The target was a transcriptional regulator from Streptomyces mutabilis, possibly a single domain of it: MARALQLSVTETEHLLDLARTPRTPAVSAATGPETVSPNARTLLSLVAERPAVVLGRRNDVLAWNKLGHALIAPHLRADAPDHPDTRPSLPRLLLLDPQARAVYRDWDQEAADYVAHLRLISGKYPDDETLTRMIGELCVRDDAFAALWASGRVGECVAGTKRMIHPRTGEITVDFQLWAQADRPDQRVEIYELRDDPDGTLTRALLDTPAAHVGRQ

The starting design was a 64-residue minibinder: MTFEELVEKVKAIMGRDEDTAPLVERIKEKLADRPNPERLIEALGDLSDRQLRYVFIELMRRER

The predicted pose of the binder on its target:
């Protein structure tokens, strides 16, 4: 924790430099698996003291730092994002994975936000076969998805608050911000801040293996 | 969308030379298992034909 302040200052200057480097906007060739940009990977290392994940256009996790893994999907292997076949999908985790689903105190709001975003990106990438298949599969597999899709909501949530009942920390509130690269706006980095953790107690608990509840039950 | 309109979509998307009766039966089974089947029909009506094709593929695969 103490070293994070030093790294954070130096890494903040690097971040500002990366954010100012424009690239030619590309017509999307959105048919294959996405790869993590070098800039997004650098950002992950620069903010290692906070949970962070790199999200592809379909809200799949392309990479995460140690805290991001622990916060979002501690039950998955840390290297799950490294391969397209094991890469986590946040919409699938939220809608279909009971362990991830149970974490969100405001699950209904989370689900509505993710489905509204899926409607947004489905309109932006009508020819993306992977996205098209995921929407069809979710509609069959999850009744809440079908209801939310039928509501017709469209939106993107770029900052906010999530209330969680996390297996390692118990009740926790996190604030999040979504950071887009100027030259690759579809590949975003979501950075979280643990609310009310000035001494690092929640951060430490997030990194520990959960064992305390077995003795009591 | 009505169930009859959905059956016409099955024929249009899967092709008129395909045997669609098993898929129609899977759709009936899925609707019968729901407390509010009209929500599934409404969602299917909001899908593009390409998305619907993947719904139909997924329904046939679930027989495993």
């Amino acid at each position: 924790m103490a070293r994070a302040l030093q790294l954070s200052v130096t890494e903040t200057e690097h971040l500002l430099d990366l954010a100012r480097t424009p690239r030619t906007p590309a017509v999307s060739a959105a048919t294959g698996p996405e790869t993590v940009s070098p800039n997004a990977r650098t950002l992950l290392s620069l903010v290692a003291e906070r949970p962070a994940v790199v999200l592809g256009r379909r809200n799949d996790v392309l990479a995460w730092n140690k805290l991001g893994h622990a916060l979002i999907a501690p039950h998955l292997r840390a290297d799950a994002p490294d391969h397209p076949d094991t890469r986590p999908s946040l919409p699938r985790l939220l809608l279909l994975d009971p362990q991830a689903r149970a974490v969100y105190r405001d699950w209904d709001q989370e689900a509505a936000d993710y489905v509204a975003h899926l409607r947004l990106i489905s309109g932006k990438y009508p020819d993306d076969e992977t996205l098209t298949r995921m929407i069809g599969e979710l509609c069959v597999r999850d009744d809440a998805f079908a209801a939310l899709w039928a509501s017709g909501r469209v939106g993107e949530c770029v900052a906010g608050t999530k209330r969680m009942i996390h297996p390692r920390t118990g009740e926790i509130t996190v604030d999040f911000q979504l950071w887009a690269q100027a030259d690759r706006p579809d590949q975003r980095v979501e950075i979280y801040e643990l609310r009310d953790d000035p001494d690092g107690t929640l951060t430490r608990a997030l990194l520990d293996t959960p064992a305390a509840h077995v003795g009591r039950q | 969308m009505t169930f009859e309109e959905l059956v016409e979509k099955v024929k249009a998307i899967m092709g008129r030379d395909e045997d669609t009766a098993p898929l129609v039966e899977r759709i009936k089974e899925k609707l019968a298992d729901r407390p509010n089947p009209e929500r599934l029909i409404e969602a299917l009506g909001d899908l593009s034909d390409r998305q619907l094709r993947y719904v139909f593929i997924e329904l046939m695969r679930r027989e495993r």

The site was a largely helical surface, with target residues I135, G136, V140, A146, W149 and A150 bordered by charged side chains. The binder's third helix lay against target A146, A147 and A150, and its fourth ran from target D127 to V140. Binder R34 and R50 formed salt bridges with target D143 and D127, respectively. All structures and effects on binding were computed, and none was checked by experiment.

The first candidate combined K30A and Y54R, and came out behind the starting design in the prediction. Binder K30 had hydrogen-bonded to the backbone of target V140, while binder Y54 had hydrogen-bonded to target E129 and rested against T132 and R133. The variant could not be placed reliably, and either substitution may have been responsible.

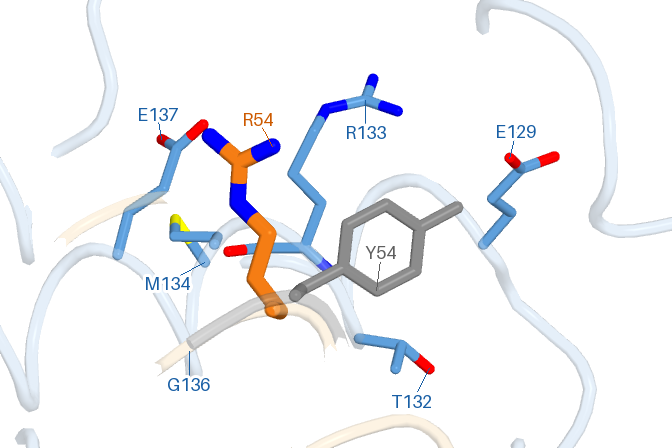
Y54R laid onto the earlier pose, with the old side chain in gray, the new one in orange and target residues, including E129, T132 and R133, in blue. Throughout, dashed lines are the polar contacts of just the one model drawn; a bond that most other predictions lack is treated as absent in the text.

F3Y, D46Q, R50A and R62E together had a positive predicted effect and were carried forward. Where binder D46 had only grazed the surface, Q46 hydrogen-bonded to target R119 and the backbone of A150, and through its own backbone to W149. R50A gave up the salt bridge with target D127 and a hydrogen bond to the P126 backbone. Binder Y3 and E62 made little or no contact, so Q46 seemed the likeliest contributor, though it was not tested alone.

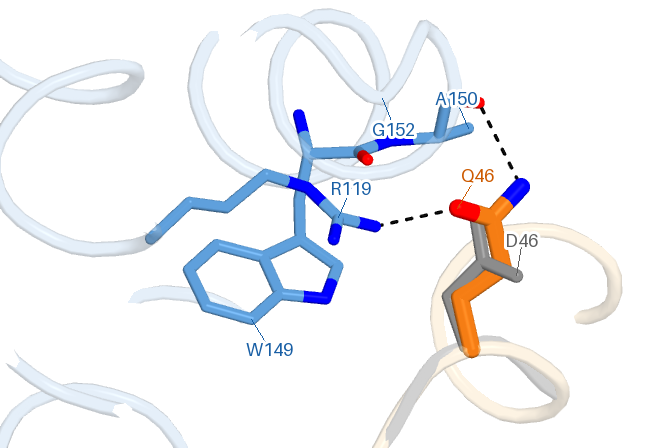
D46Q near target R119, W149 and A150, with the old binder laid onto the new pose.

Q51L was far inferior by the score to the best design so far. Binder Q51 had nestled against target T132 and I135, and with leucine no dependable binding arrangement emerged. Its polar amide or unbranched stem probably suited this spot better than a branched hydrocarbon.

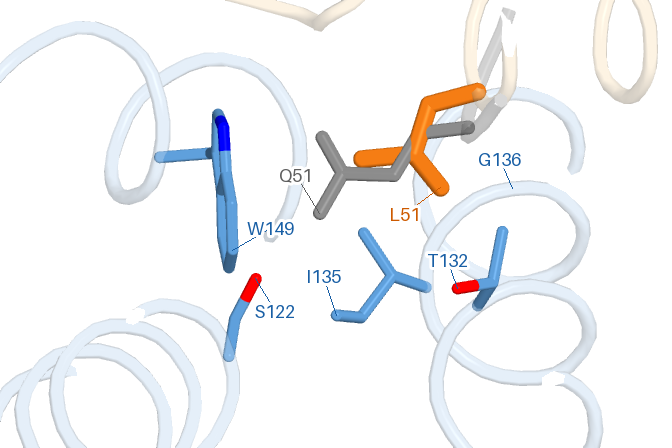
Q51L among target S122, T132, I135 and W149.

Pairing L40P with R53T was predicted to be severely damaging. Binder L40 had lightly brushed target C139 and A146, binder R53 had no persistent contact, and the variant's placement was uncertain. Those contacts explained little, but proline, which lacks a backbone amide hydrogen, may have disrupted the third helix.

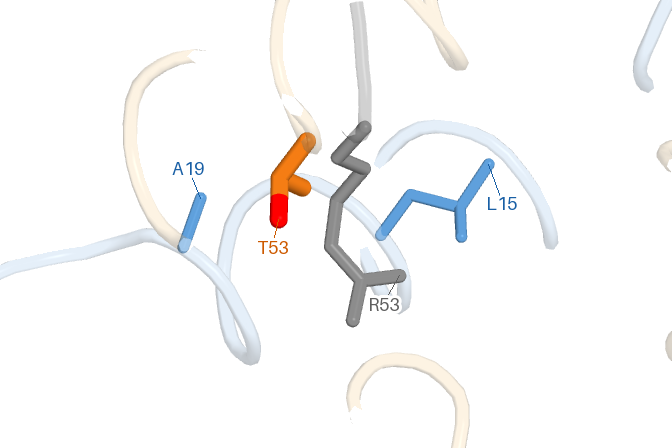
R53T with target L15 and A19.

With Q46R, the modelled interaction became much weaker. Arginine kept the contacts with target A150 but lost the hydrogen bonds to R119 and W149, and brought its positive charge close to that of R119. Repulsion was a plausible cause. Farther away, binder E58 lost contact with target E137.

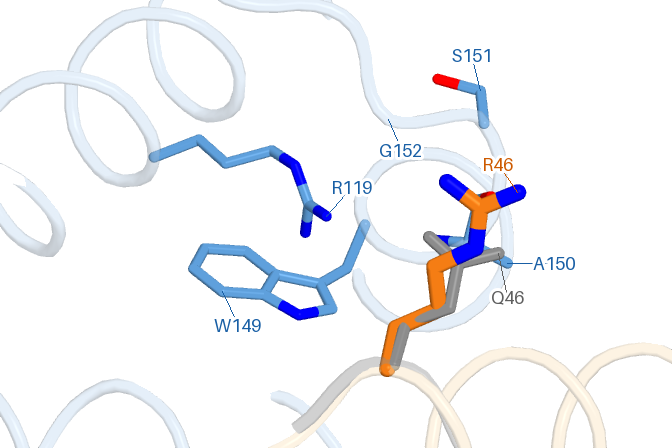
Q46R beside target R119, W149 and A150.

The candidate carrying Y54R and R61H came out far behind in the prediction. Like the tyrosine, binder R54 lay against target T132 and R133, and it added a salt bridge with E129, but its charge sat near the positive R133. Binder position 61 had no stable contact before or after. Despite gains elsewhere, binder Q51, V55 and E58 lost their packing against target I135, V140 and E137, respectively, suggesting that the salt bridge could not offset repulsion and a poorer seating of the helix.

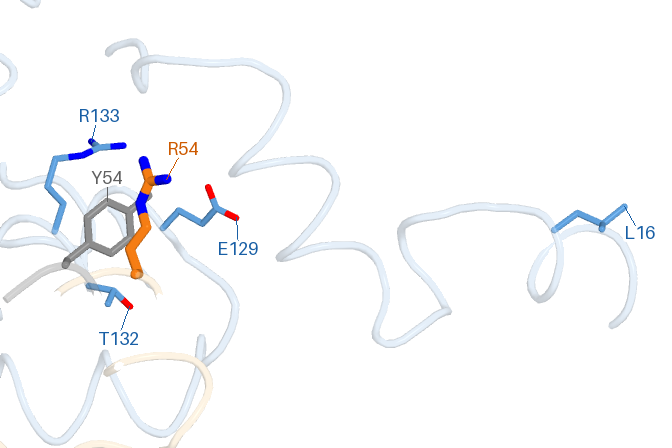
Y54R with target E129, T132 and R133.

Y54M with R61A had a strongly negative predicted effect. No convincing complex was obtained. Since binder R61 had no lasting contact, the likelier explanation was that flexible methionine, although uncharged, could not replace the flat ring lying on target T132 and R133.

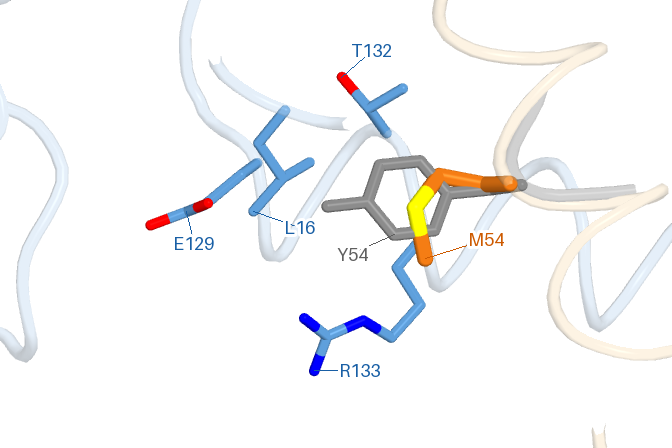
Y54M laid onto the earlier pose, near target E129, T132 and R133.

Q46Y, V55Q, M60S and R61I, made together, were far inferior by the score. They replaced binder Q46, with its hydrogen bonds around target R119, and put a polar amide where binder V55 had covered target G136 and V140. Binder M60 and R61 had not engaged the target consistently. Either interface change could have hurt, but the variant's position was too uncertain to tell.

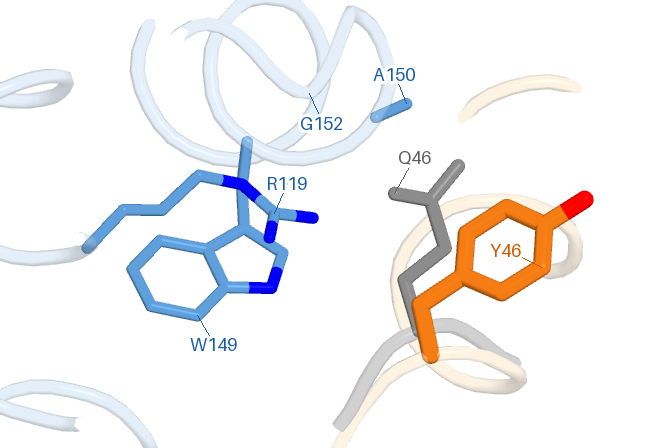
Q46Y laid onto the earlier pose, near target R119, W149 and A150.

The modelled interaction weakened with A43S and E58D. Binder S43 kept alanine's contact with target A146 and also reached W149. Binder D58 exchanged glutamate's contacts with target E137 and V140 for a salt bridge with R133, and binder N36 gained a hydrogen bond to target D143. However, binder Q51 and L59 came away from target I135 and V140, and the lost packing may have outweighed the polar gains.

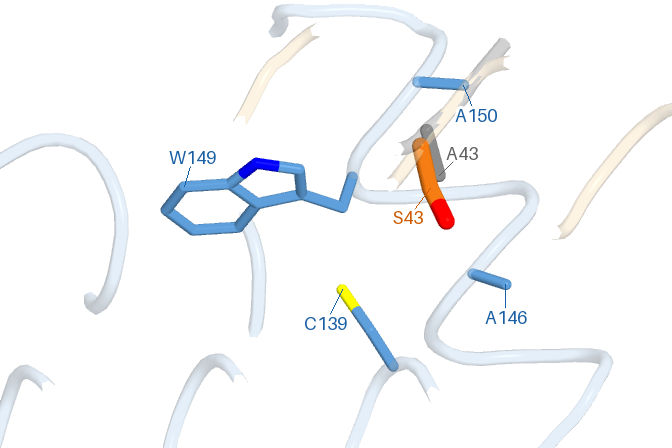
A43S among target C139, A146, W149 and A150.

L47I together with V55Y was predicted to be highly damaging. Binder L47 had leaned on target W149, and binder V55 on target G136 and V140, whereas the variant had no well-defined placement. Glycine lets a neighboring helix approach closely, so tyrosine may have been too bulky there, although a cost from isoleucine could not be excluded.

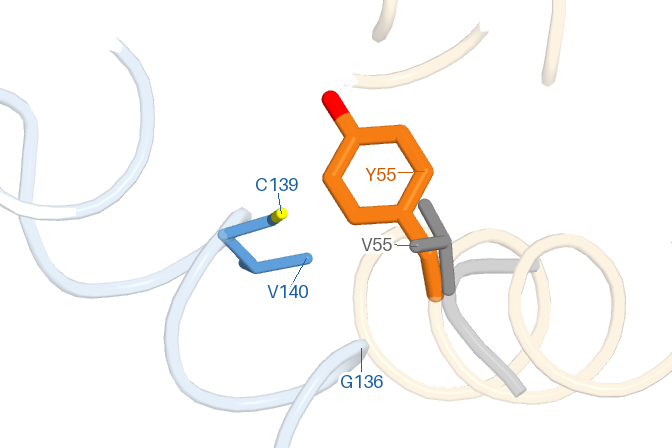
V55Y with target G136, C139 and V140.

The candidate with I57K and E63A fell behind in the prediction. Neither position held a steady contact before or after, so direct contacts did not explain the result. The effect may have been indirect, as binder Q51 lost its packing against target I135, and binder E58 against target E137 and V140.

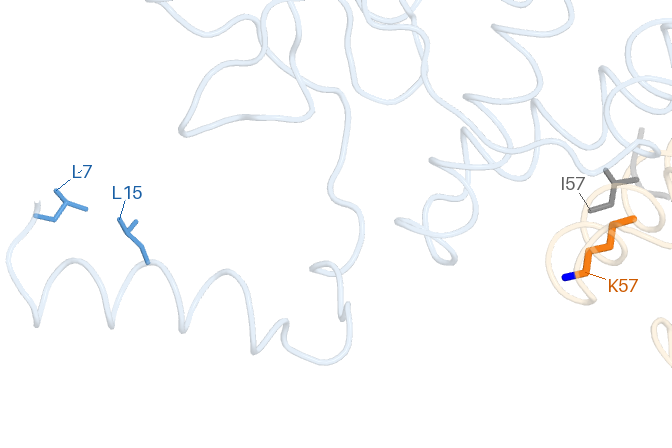
I57K with target L7 and L15.

For Y54D alone, the predicted effect was strongly negative. The tyrosine had covered target T132 and R133, and the aspartate variant could not be positioned with confidence. Aspartate offered little packing surface and may have been repelled by target E129. Taken with the arginine and methionine candidates, this pointed to the aromatic ring as the useful feature.

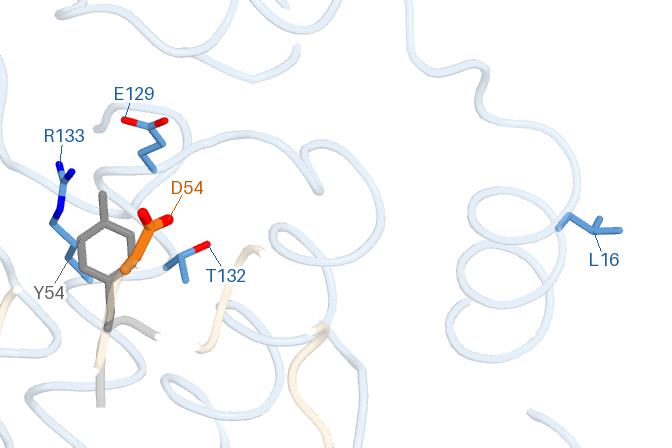
Y54D near target E129, T132 and R133.

Combining L40Q and E42T left the modelled interaction far weaker. Binder L40 had skimmed target C139 and A146, and binder E42 had rested on target A150, but the new contacts could not be established. Glutamine may have been too polar for that patch, or the beta-branched threonine may have destabilized the helix.

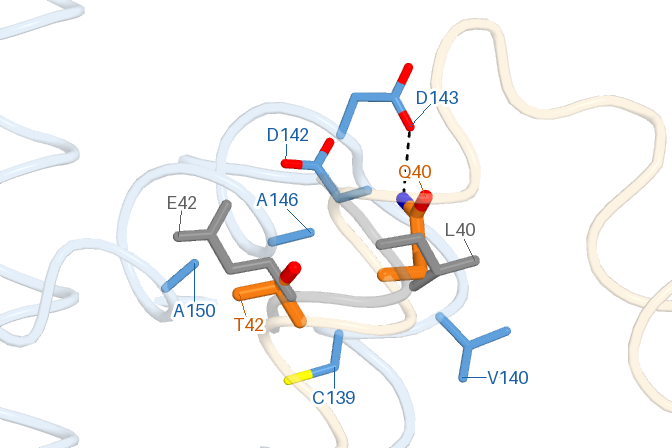
L40Q and E42T with target C139, V140, A146 and A150.

L47S was predicted to be advantageous and became part of the best design so far. In the loop between the binder's third and fourth helices, serine replaced leucine's nonpolar contact with target W149 by a hydrogen bond, and the pose shifted. Binder L23 and R39 gained contacts with target L15 and D143, while binder K30 stopped packing against target V140. Binder Q46 now reached target R119 through its backbone, giving up its earlier hydrogen bonds to R119 and A150. The benefit may have come from the repositioning as much as from serine's own bond.

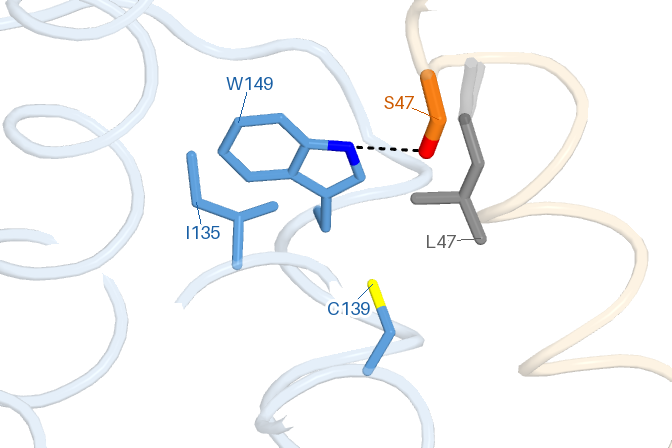
L47S beside target I135, C139 and W149.

N36H with M60L came out ahead in the prediction, and both were kept. Binder H36 lay against target D143, to which asparagine had hydrogen-bonded, and binder L60 lost methionine's contact with target L7. Neither change offered an obvious explanation, but binder R34 gained a hydrogen bond to the backbone of target C139, so the loop holding R34 and H36 may have settled more favorably.

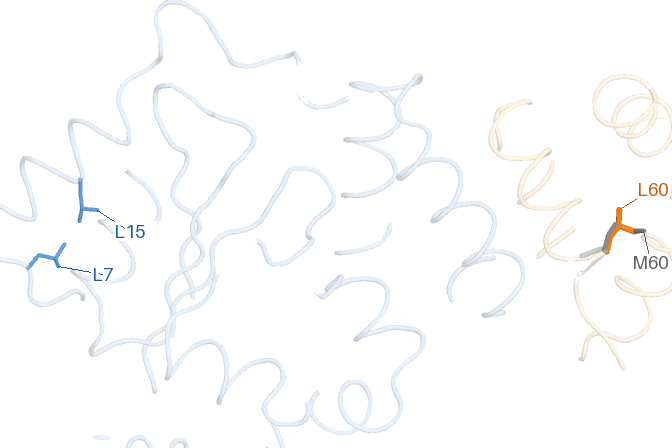
M60L with target L7 and L15.

A candidate bearing A50S, Y54R, E58D and L59Y was far inferior by the score to the best design so far. Binder A50 had scarcely reached target T132, but binder Y54 had engaged target E129, T132 and R133, and binder E58 and L59 had both met target V140. No trustworthy arrangement was found. The result agreed with earlier replacements of Y54, without singling out any substitution.

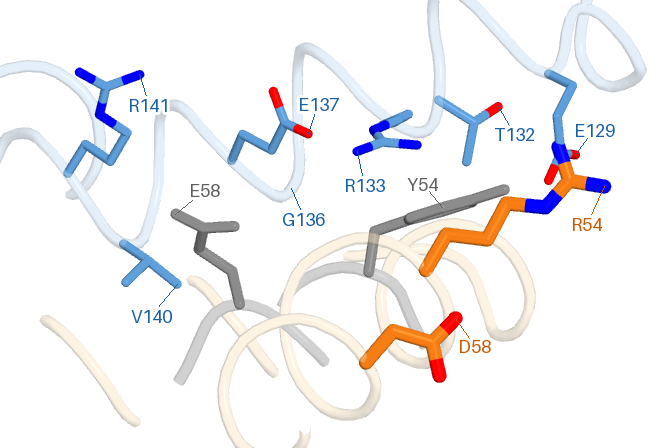
Y54R and E58D laid onto the earlier pose, near target E129, R133, E137 and V140.

The best design overall carried F3Y, N36H, D46Q, L47S, R50A, M60L and R62E. It came out far ahead of the start in the prediction, with a confidently modelled interface.

Its sequence was: MTYEELVEKVKAIMGRDEDTAPLVERIKEKLADRPHPERLIEALGQSSDAQLRYVFIELLREER

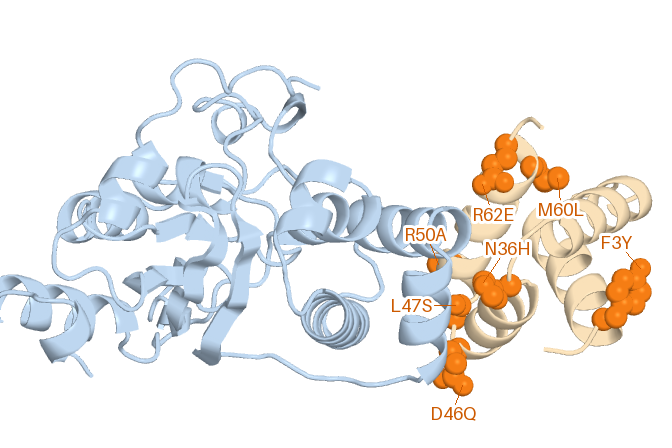
The final complex, with the target in pale blue, the binder in pale orange and the side chains that differ from the start as orange spheres.

The predictions favored a binder whose fourth helix kept its close fit to the target. That meant glutamine at binder position 51 against target T132 and I135, tyrosine at 54 across target E129, T132 and R133, and a compact valine at 55 over target G136 and V140, with binder E58 and L59 also meeting V140. On the third helix, nonpolar L40 and small A43 covered the patch around target A146. Neutral polar residues were preferred at binder positions 46 and 47, where glutamine and serine supplied hydrogen bonds around target R119 and W149. Binder R34, H36 and R39 gathered around target D143, with R34 forming the salt bridge.

The clearest things to avoid, each predicted to be very damaging on its own, were arginine at binder position 46, leucine at 51 and aspartate at 54. Combined substitutions also argued, less directly, against other replacements of Y54, larger or polar residues at 55, and proline or glutamine at 40. Candidates that gained a salt bridge while losing packing against target I135 and V140 came out behind, so the predictions favored preserving that packing over adding charge pairs.